# Mutations in a nanobody against Azohydromonas PRTRC system protein C

The surface that this nanobody covers on PRTRC system protein C from Azohydromonas combines a largely hydrophobic loop with a helical stretch bearing two glutamates. All structures and binding effects described here are predicted by computation, and none has been measured.

Target sequence: MAIEVKPIQRRFFYNGVQLADFPGLDAKGVRDMHAEEISELASAEVVYGEITDGVQEITFRRAVETKG

Starting nanobody: QVQLVESGGGLVQAGGSLRLACIASGRTSRLALVAWFRQAPGKEREFVAAIGWAIGDTYYGESVKGRFTISRDNAKNTVYLQMNRLKPEDTAVYFCAAQRGGYLRPDDEGLYKFWGQGTQVTVSS

The two are predicted to dock like this:
């Protein structure tokens, strides 16, 4: 009898729309892969969500330049 | 920088089966989705199926669900479409397409940057 082990899955989002995962890359690497198609992601903030039902939602947020 | 070559098309009787292959070459490590689309004469191009290059998640159009199976062999950089219980309505040119990054909308043909030349599938009654 085999024991099935489910790894934690990642889902990436920008503006509420899911983006593809690239296993083997950290979240910044995934962001950089998508930046080829969505150029504003190159400097996006990475926001790590909670793990729910074995899935972690990771959101990219557009960087906002702030002068204090 | 990614090339896609389809094979396996041909003439088959209704109820029969065909297996299409899409061989990817070039910088394939950055692919996100590979998909099959089809276009019959006088009709709009229709989404058939897609598979995640790295993870292997699958997506199917409603007209082929349960009859077609998409799969991958990453050691050969190849995506397969197994088409069973073929109907005359499945007659079309089948195109392999790929996208590297961007939004995960498997059926949005506008997001696929790389396209093969297509392979004809003809299902006779």

Residues are numbered sequentially along each chain, not by an antibody scheme. The target's loop contributes Y14, V17 to L19 and D21 to P23. Its helical stretch contributes M33, H34 and E36, with I38 just beyond. The binder's CDR3 spans both regions, CDR1 meets target F22, M33 and E36, and CDR2 lies against target D21 and P23.

Every mutation is in the binder. Each mutant is made from and compared with the reference, the best design so far, which is initially the starting nanobody.

## D to E at position 57

Binder D57, in CDR2, has no lasting contact with the target. Introduced into this binder, glutamate is predicted to be neutral for binding, and the reference stands. E57 also makes no steady contact, although binder I55 loses its packing against target D21. Lengthening an acidic side chain away from the interface seems to matter little.

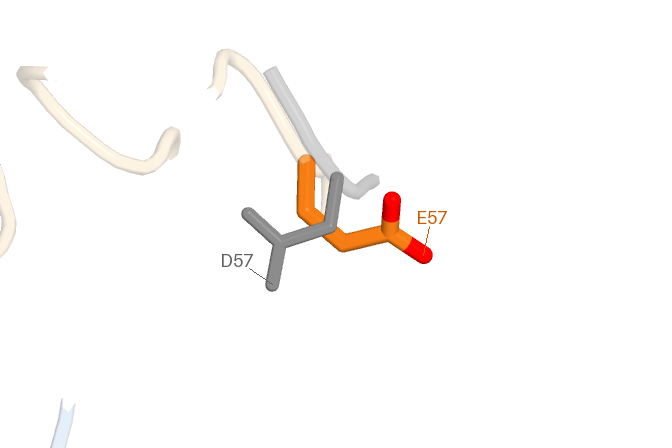
D to E at position 57, with no target residue near enough to draw; close-ups show old side chains in gray, new ones in orange and target residues in blue. Each close-up shows one of several predicted models, with close polar atoms joined by dashes; a bond that most other predictions lack is treated as absent in the text.

## R to K at position 30, Y to L at 103, L to E at 104 and K to Q at 113

In CDR1, R30 lies against target M33 and forms a salt bridge with E36. In CDR3, Y103 packs against target Y14, V17, L19 and I38, L104 touches Q18 and L19 and shares a backbone hydrogen bond with Q18, and K113 grazes E37. Predicted affinity is diminished, so the mutant is set aside. It has no reliable pose. Removing an aromatic ring and placing a charge beside a hydrophobic patch could both contribute.

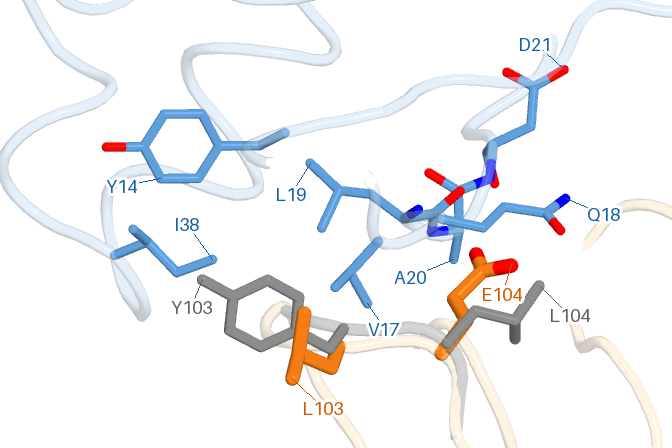
Y to L at position 103 and L to E at 104, overlaid on the earlier pose beside target Y14, V17 to D21 and I38.

## A to F at position 54, D to E at 57, R to K at 105 and D to E at 107

A54 in CDR2 touches target P23, and R105 in CDR3 rests on V17. Neither aspartate has a steady partner. Together, these mutations improve predicted binding, and the mutant becomes the reference. F54 reaches both target F22 and P23, K105 keeps the V17 contact, and the glutamates remain unengaged. Aromatic packing against phenylalanine and proline is a plausible cause, though it is not tested separately.

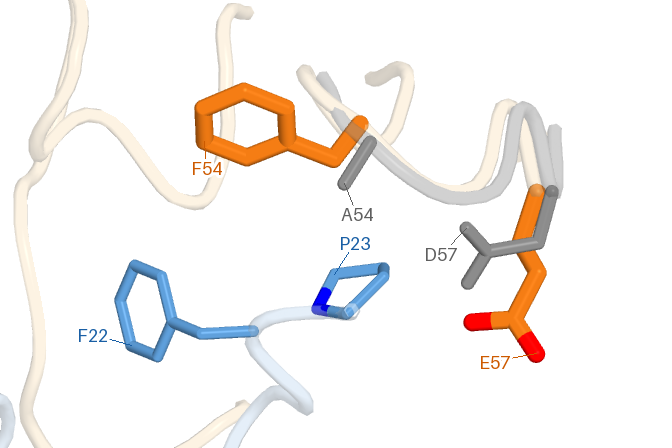
A to F at position 54 and D to E at 57, with target F22 and P23.

## G to L at position 52

G52, in CDR2, makes no persistent target contact. Binding with leucine is computed to be better than that of the reference, and L52 is carried forward. It only brushes target A20, which hardly explains the gain. It may also fill space or steady CDR2.

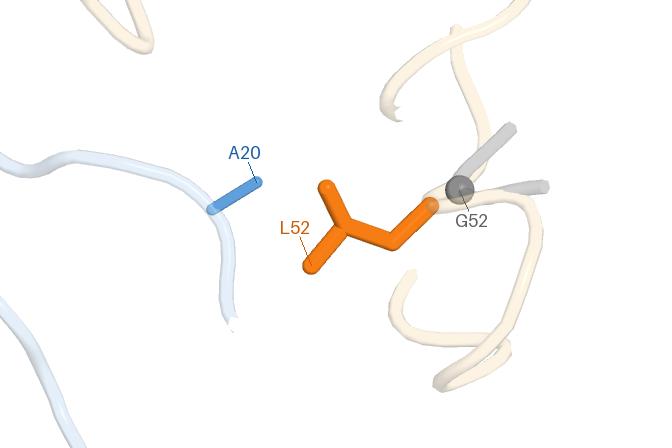
G to L at position 52, with target A20.

## R to S at position 30, L to D at 52 and G to N at 110

R30 contacts target M33 and pairs with E36, L52 grazes A20, and G110 in CDR3 has no steady partner. This mutant is predicted to bind far worse and is dropped. S30 merely skims target F22, M33 and E36, D52 lies near A20 and D21, and N110 remains unengaged. The lost salt bridge and a new negative charge beside target D21 may share responsibility.

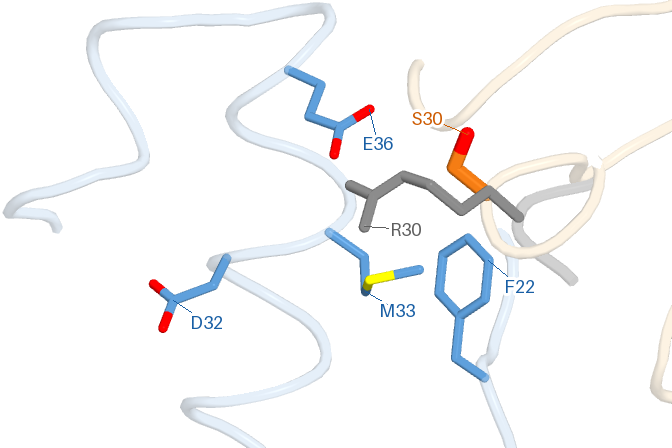
R to S at position 30, with target F22, D32, M33 and E36.

## L to V at position 31, L to R at 52, R to L at 100 and K to L at 105

L31 in CDR1 grazes target F22, and L52 grazes A20. In CDR3, R100 forms a salt bridge with target E36, and K105 rests on V17. The combination is a predicted setback and is not retained. V31 and L105 keep their predecessors' contacts, R52 brushes target A20 and D21, and L100 only skims F22 and E37. Leucine cannot pair with E36, which may account for part of the decline.

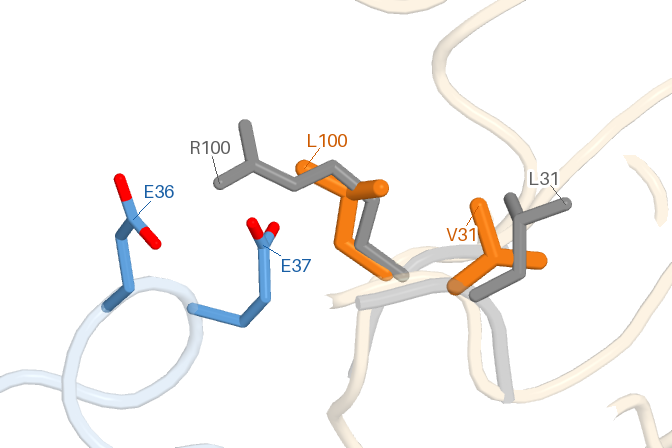
R to L at position 100 and L to V at 31, with target E36 and E37.

## R to N at position 30, L to W at 31, F to Q at 54 and G to N at 101

R30 engages target M33 and E36, L31 brushes F22, and F54 covers F22 and P23. G101, in CDR3, lightly touches target H34 and E37. Modelled affinity falls far below that of the reference, which is kept. No dependable pose emerges. Lost charge pairing, lost aromatic packing and added bulk near the helix are all possible causes.

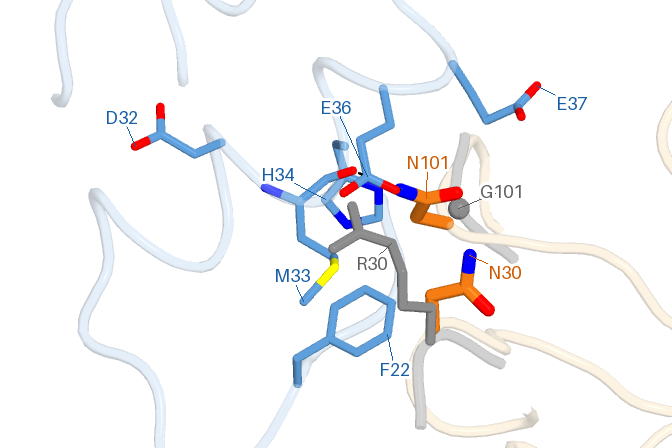
G to N at position 101 and R to N at 30, with target F22, D32 to H34, E36 and E37.

## T to G at position 28

T28, in CDR1, has no steady contact with the target. Glycine does essentially nothing to predicted binding and is not adopted. G28 is likewise unengaged, while binder K113 gains packing against target E37 and I55 loses it against P23. The threonine side chain appears dispensable.

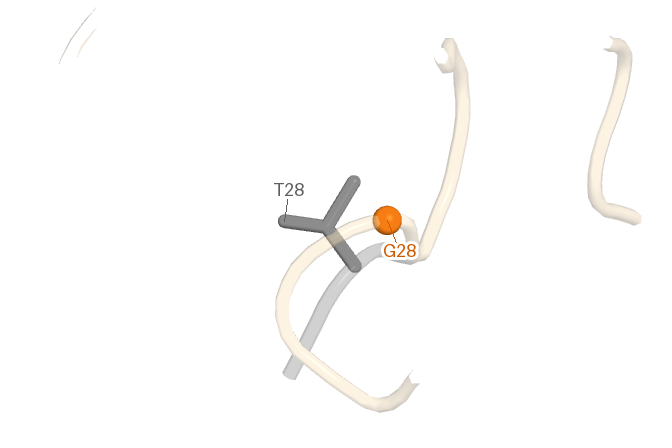
T to G at position 28, with no target residue close enough to draw.

## G to M at position 102

G102, in CDR3, makes a backbone hydrogen bond to target H34. Binding with methionine is predicted to be much worse, and the reference is unchanged. The mutant cannot be placed with confidence. A backbone this close to the helix may leave no room for a side chain.

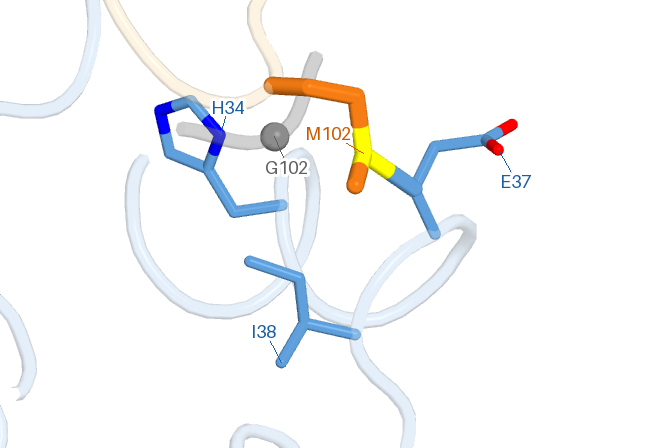
G to M at position 102, with target H34, E37 and I38.

## Y to V at position 103

Y103 sits among target Y14, V17, L19 and I38. The valine mutant is expected to bind far worse and is discarded. It yields no trustworthy pose. Valine is hydrophobic but probably too short to span this patch, an interpretation consistent with the earlier mutant carrying leucine here.

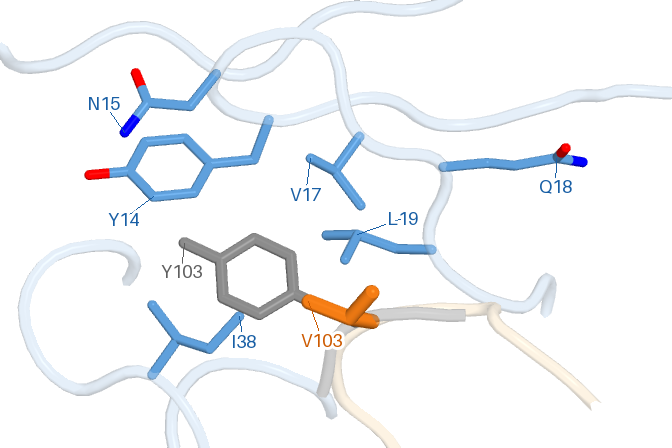
Y to V at position 103, with target Y14, N15, V17 to L19 and I38.

## K to W at position 105

K105 lies against target V17. Introduced here, tryptophan is a setback for predicted binding, so lysine stays. W105 has no steady target contact. Arginine, lysine and leucine all reach V17, suggesting that a flexible aliphatic segment fits where a broad, rigid ring does not.

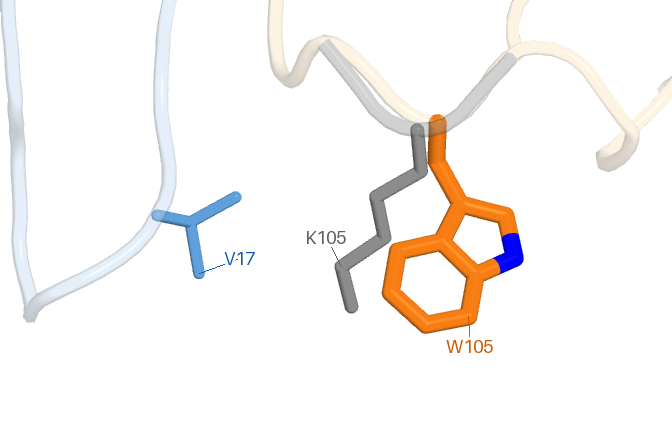
K to W at position 105, with target V17.

## S to P at position 29, A to F at 32 and R to W at 100

In CDR1, S29 brushes target M33 and A32 packs against F22, while R100 in CDR3 pairs with E36. Computed affinity is greatly diminished, and none of these mutations is kept. The pose is uncertain. Two large rings may crowd the interface, the R100 salt bridge is necessarily lost, and proline may distort CDR1.

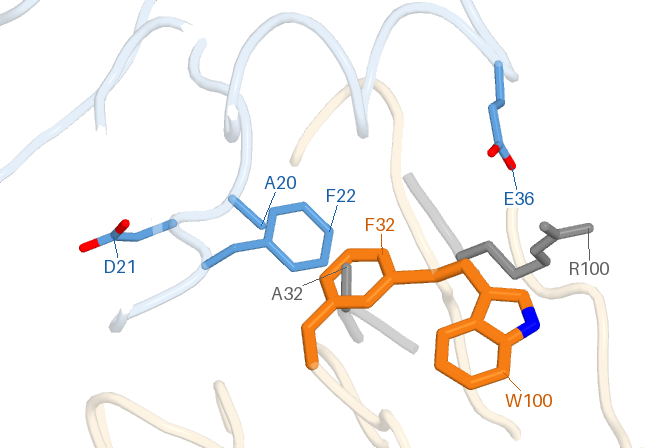
A to F at position 32 and R to W at 100, with target A20 to F22 and E36.

## L to R at position 31, R to P at 100 and L to F at 104

L31 grazes target F22, R100 pairs with E36, and L104 contacts Q18 and L19, with a backbone hydrogen bond to Q18. These mutations sharply reduce predicted binding, leaving the reference in place. No convincing pose is found. Proline removes a charge and constrains the CDR3 backbone, but its effect cannot be separated from the other two.

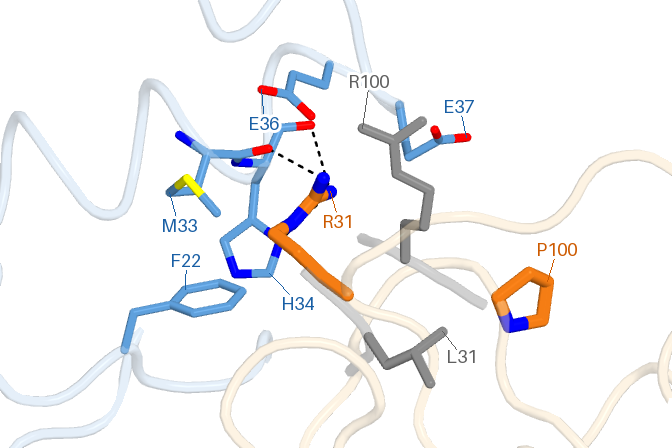
L to R at position 31 and R to P at 100, with target F22, M33, H34, E36 and E37.

## S to L at position 29, Q to V at 99 and L to R at 111

S29 lightly touches target M33, whereas Q99 and L111 in CDR3 have no steady partners. Predicted binding is better than that of the reference, which this mutant replaces. V99 packs against target E37, while L29 and R111 make no lasting contact. Elsewhere, binder Y103 gains a hydrogen bond to target N15, K113 packs against E37, and R30 loses its salt bridge with E36. A slightly reseated CDR3 may explain the gain, though no single mutation can be credited. The R30 salt bridge appears not to be essential.

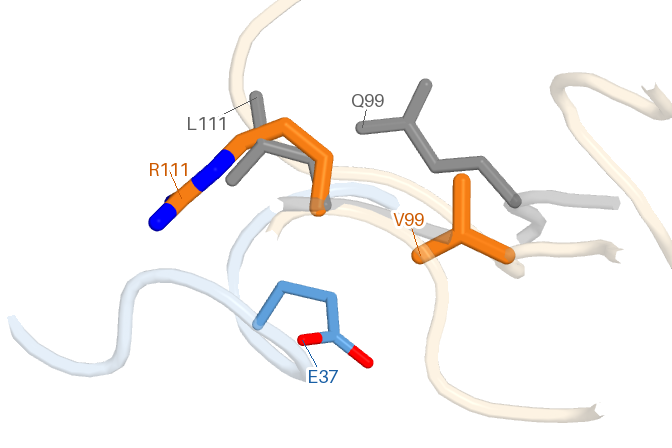
Q to V at position 99 and L to R at 111, with target E37.

## G to L at position 102

In the new reference, the G102 backbone still bonds to target H34. The leucine mutant is modelled as a far weaker binder and is dropped. As with methionine, there is no reliable pose, again suggesting too little space beside the helix.

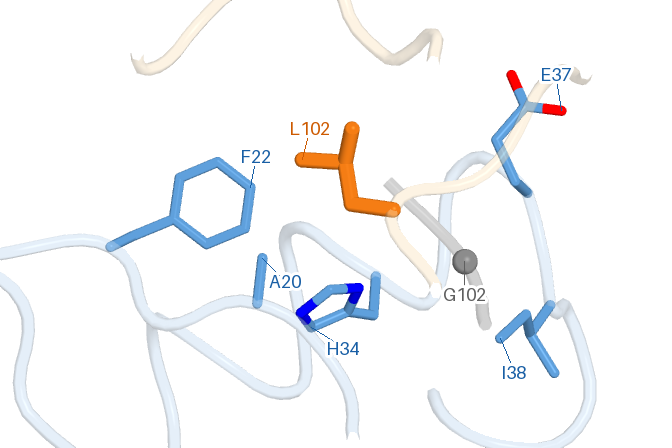
G to L at position 102, with target A20, F22, H34, E37 and I38.

## F to L at position 54, R to S at 100, G to S at 101 and L to W at 104

F54 covers target F22 and P23, R100 packs and pairs with E36, G101 skims H34 and E37, and L104 packs and bonds with Q18. The set is a large predicted setback and is not carried forward. Its pose is unresolved. Four contact positions change at once, so lost interactions cannot be distinguished from crowding.

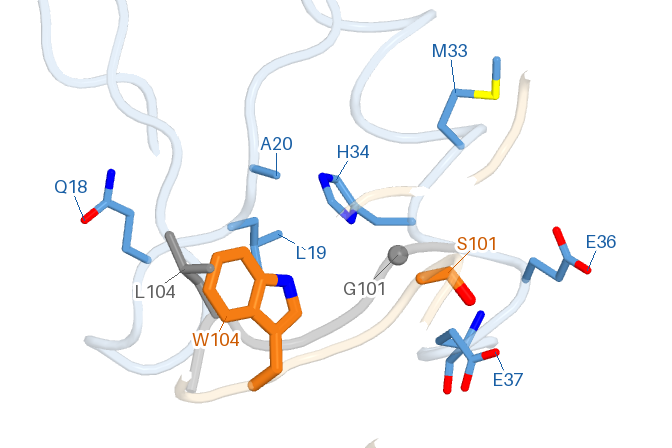
L to W at position 104 and G to S at 101, overlaid on the earlier pose beside target Q18 to A20, M33, H34, E36 and E37.

## G to N at position 102

G102 meets target H34 through its backbone hydrogen bond. With asparagine, predicted affinity is far lower, and glycine is retained. Once more, no confident placement emerges. Since a polar side chain fares as poorly as the hydrophobic ones, the likely constraint is space or a backbone conformation that favors glycine.

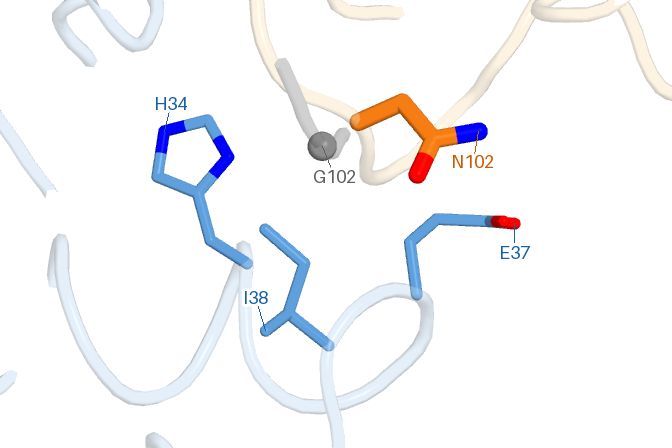
G to N at position 102, overlaid on the earlier pose beside target H34, E37 and I38.

## The resulting design and what the target favors

The best design overall carries L29, L52, F54, E57, V99, K105, E107 and R111 in place of the starting residues. It is predicted to bind far better than the starting nanobody, with moderate confidence in the modelled interface.

Final sequence: QVQLVESGGGLVQAGGSLRLACIASGRTLRLALVAWFRQAPGKEREFVAAILWFIGETYYGESVKGRFTISRDNAKNTVYLQMNRLKPEDTAVYFCAAVRGGYLKPEDEGRYKFWGQGTQVTVSS

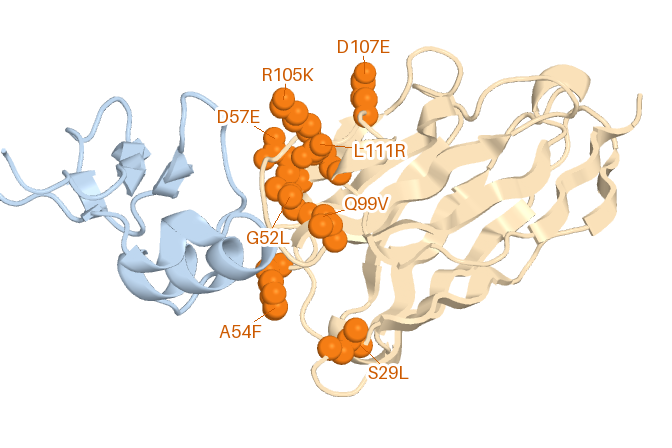
The final complex, with the target in pale blue, the binder in pale orange and side chains that differ from the start as orange spheres.

The predictions favor an interface centered on CDR3. The clearest preferences are glycine at binder position 102, bonding to target H34, and tyrosine at 103, covering Y14, V17 and I38 and bonding to N15. Position 105 suits a flexible side chain against target V17. Arginine at 100, paired with target E36, and leucine at 104, against Q18, also appear worth keeping, although both are only replaced alongside other residues.

Around this core, the predictions favor leucine at 52. With less direct evidence, they support an aromatic ring at 54 over target F22 and P23, a small residue at 32 against F22, and valine at 99 against E37. Binder R30, I55 and K113 complete the packing against target M33, D21 and P23, and E37, respectively.

The mutations to avoid, on these predictions, are those that add a side chain at 102, shrink 103 to a small aliphatic residue or put tryptophan at 105. Combinations that remove the R100 charge or place an acid near target D21 also warrant caution.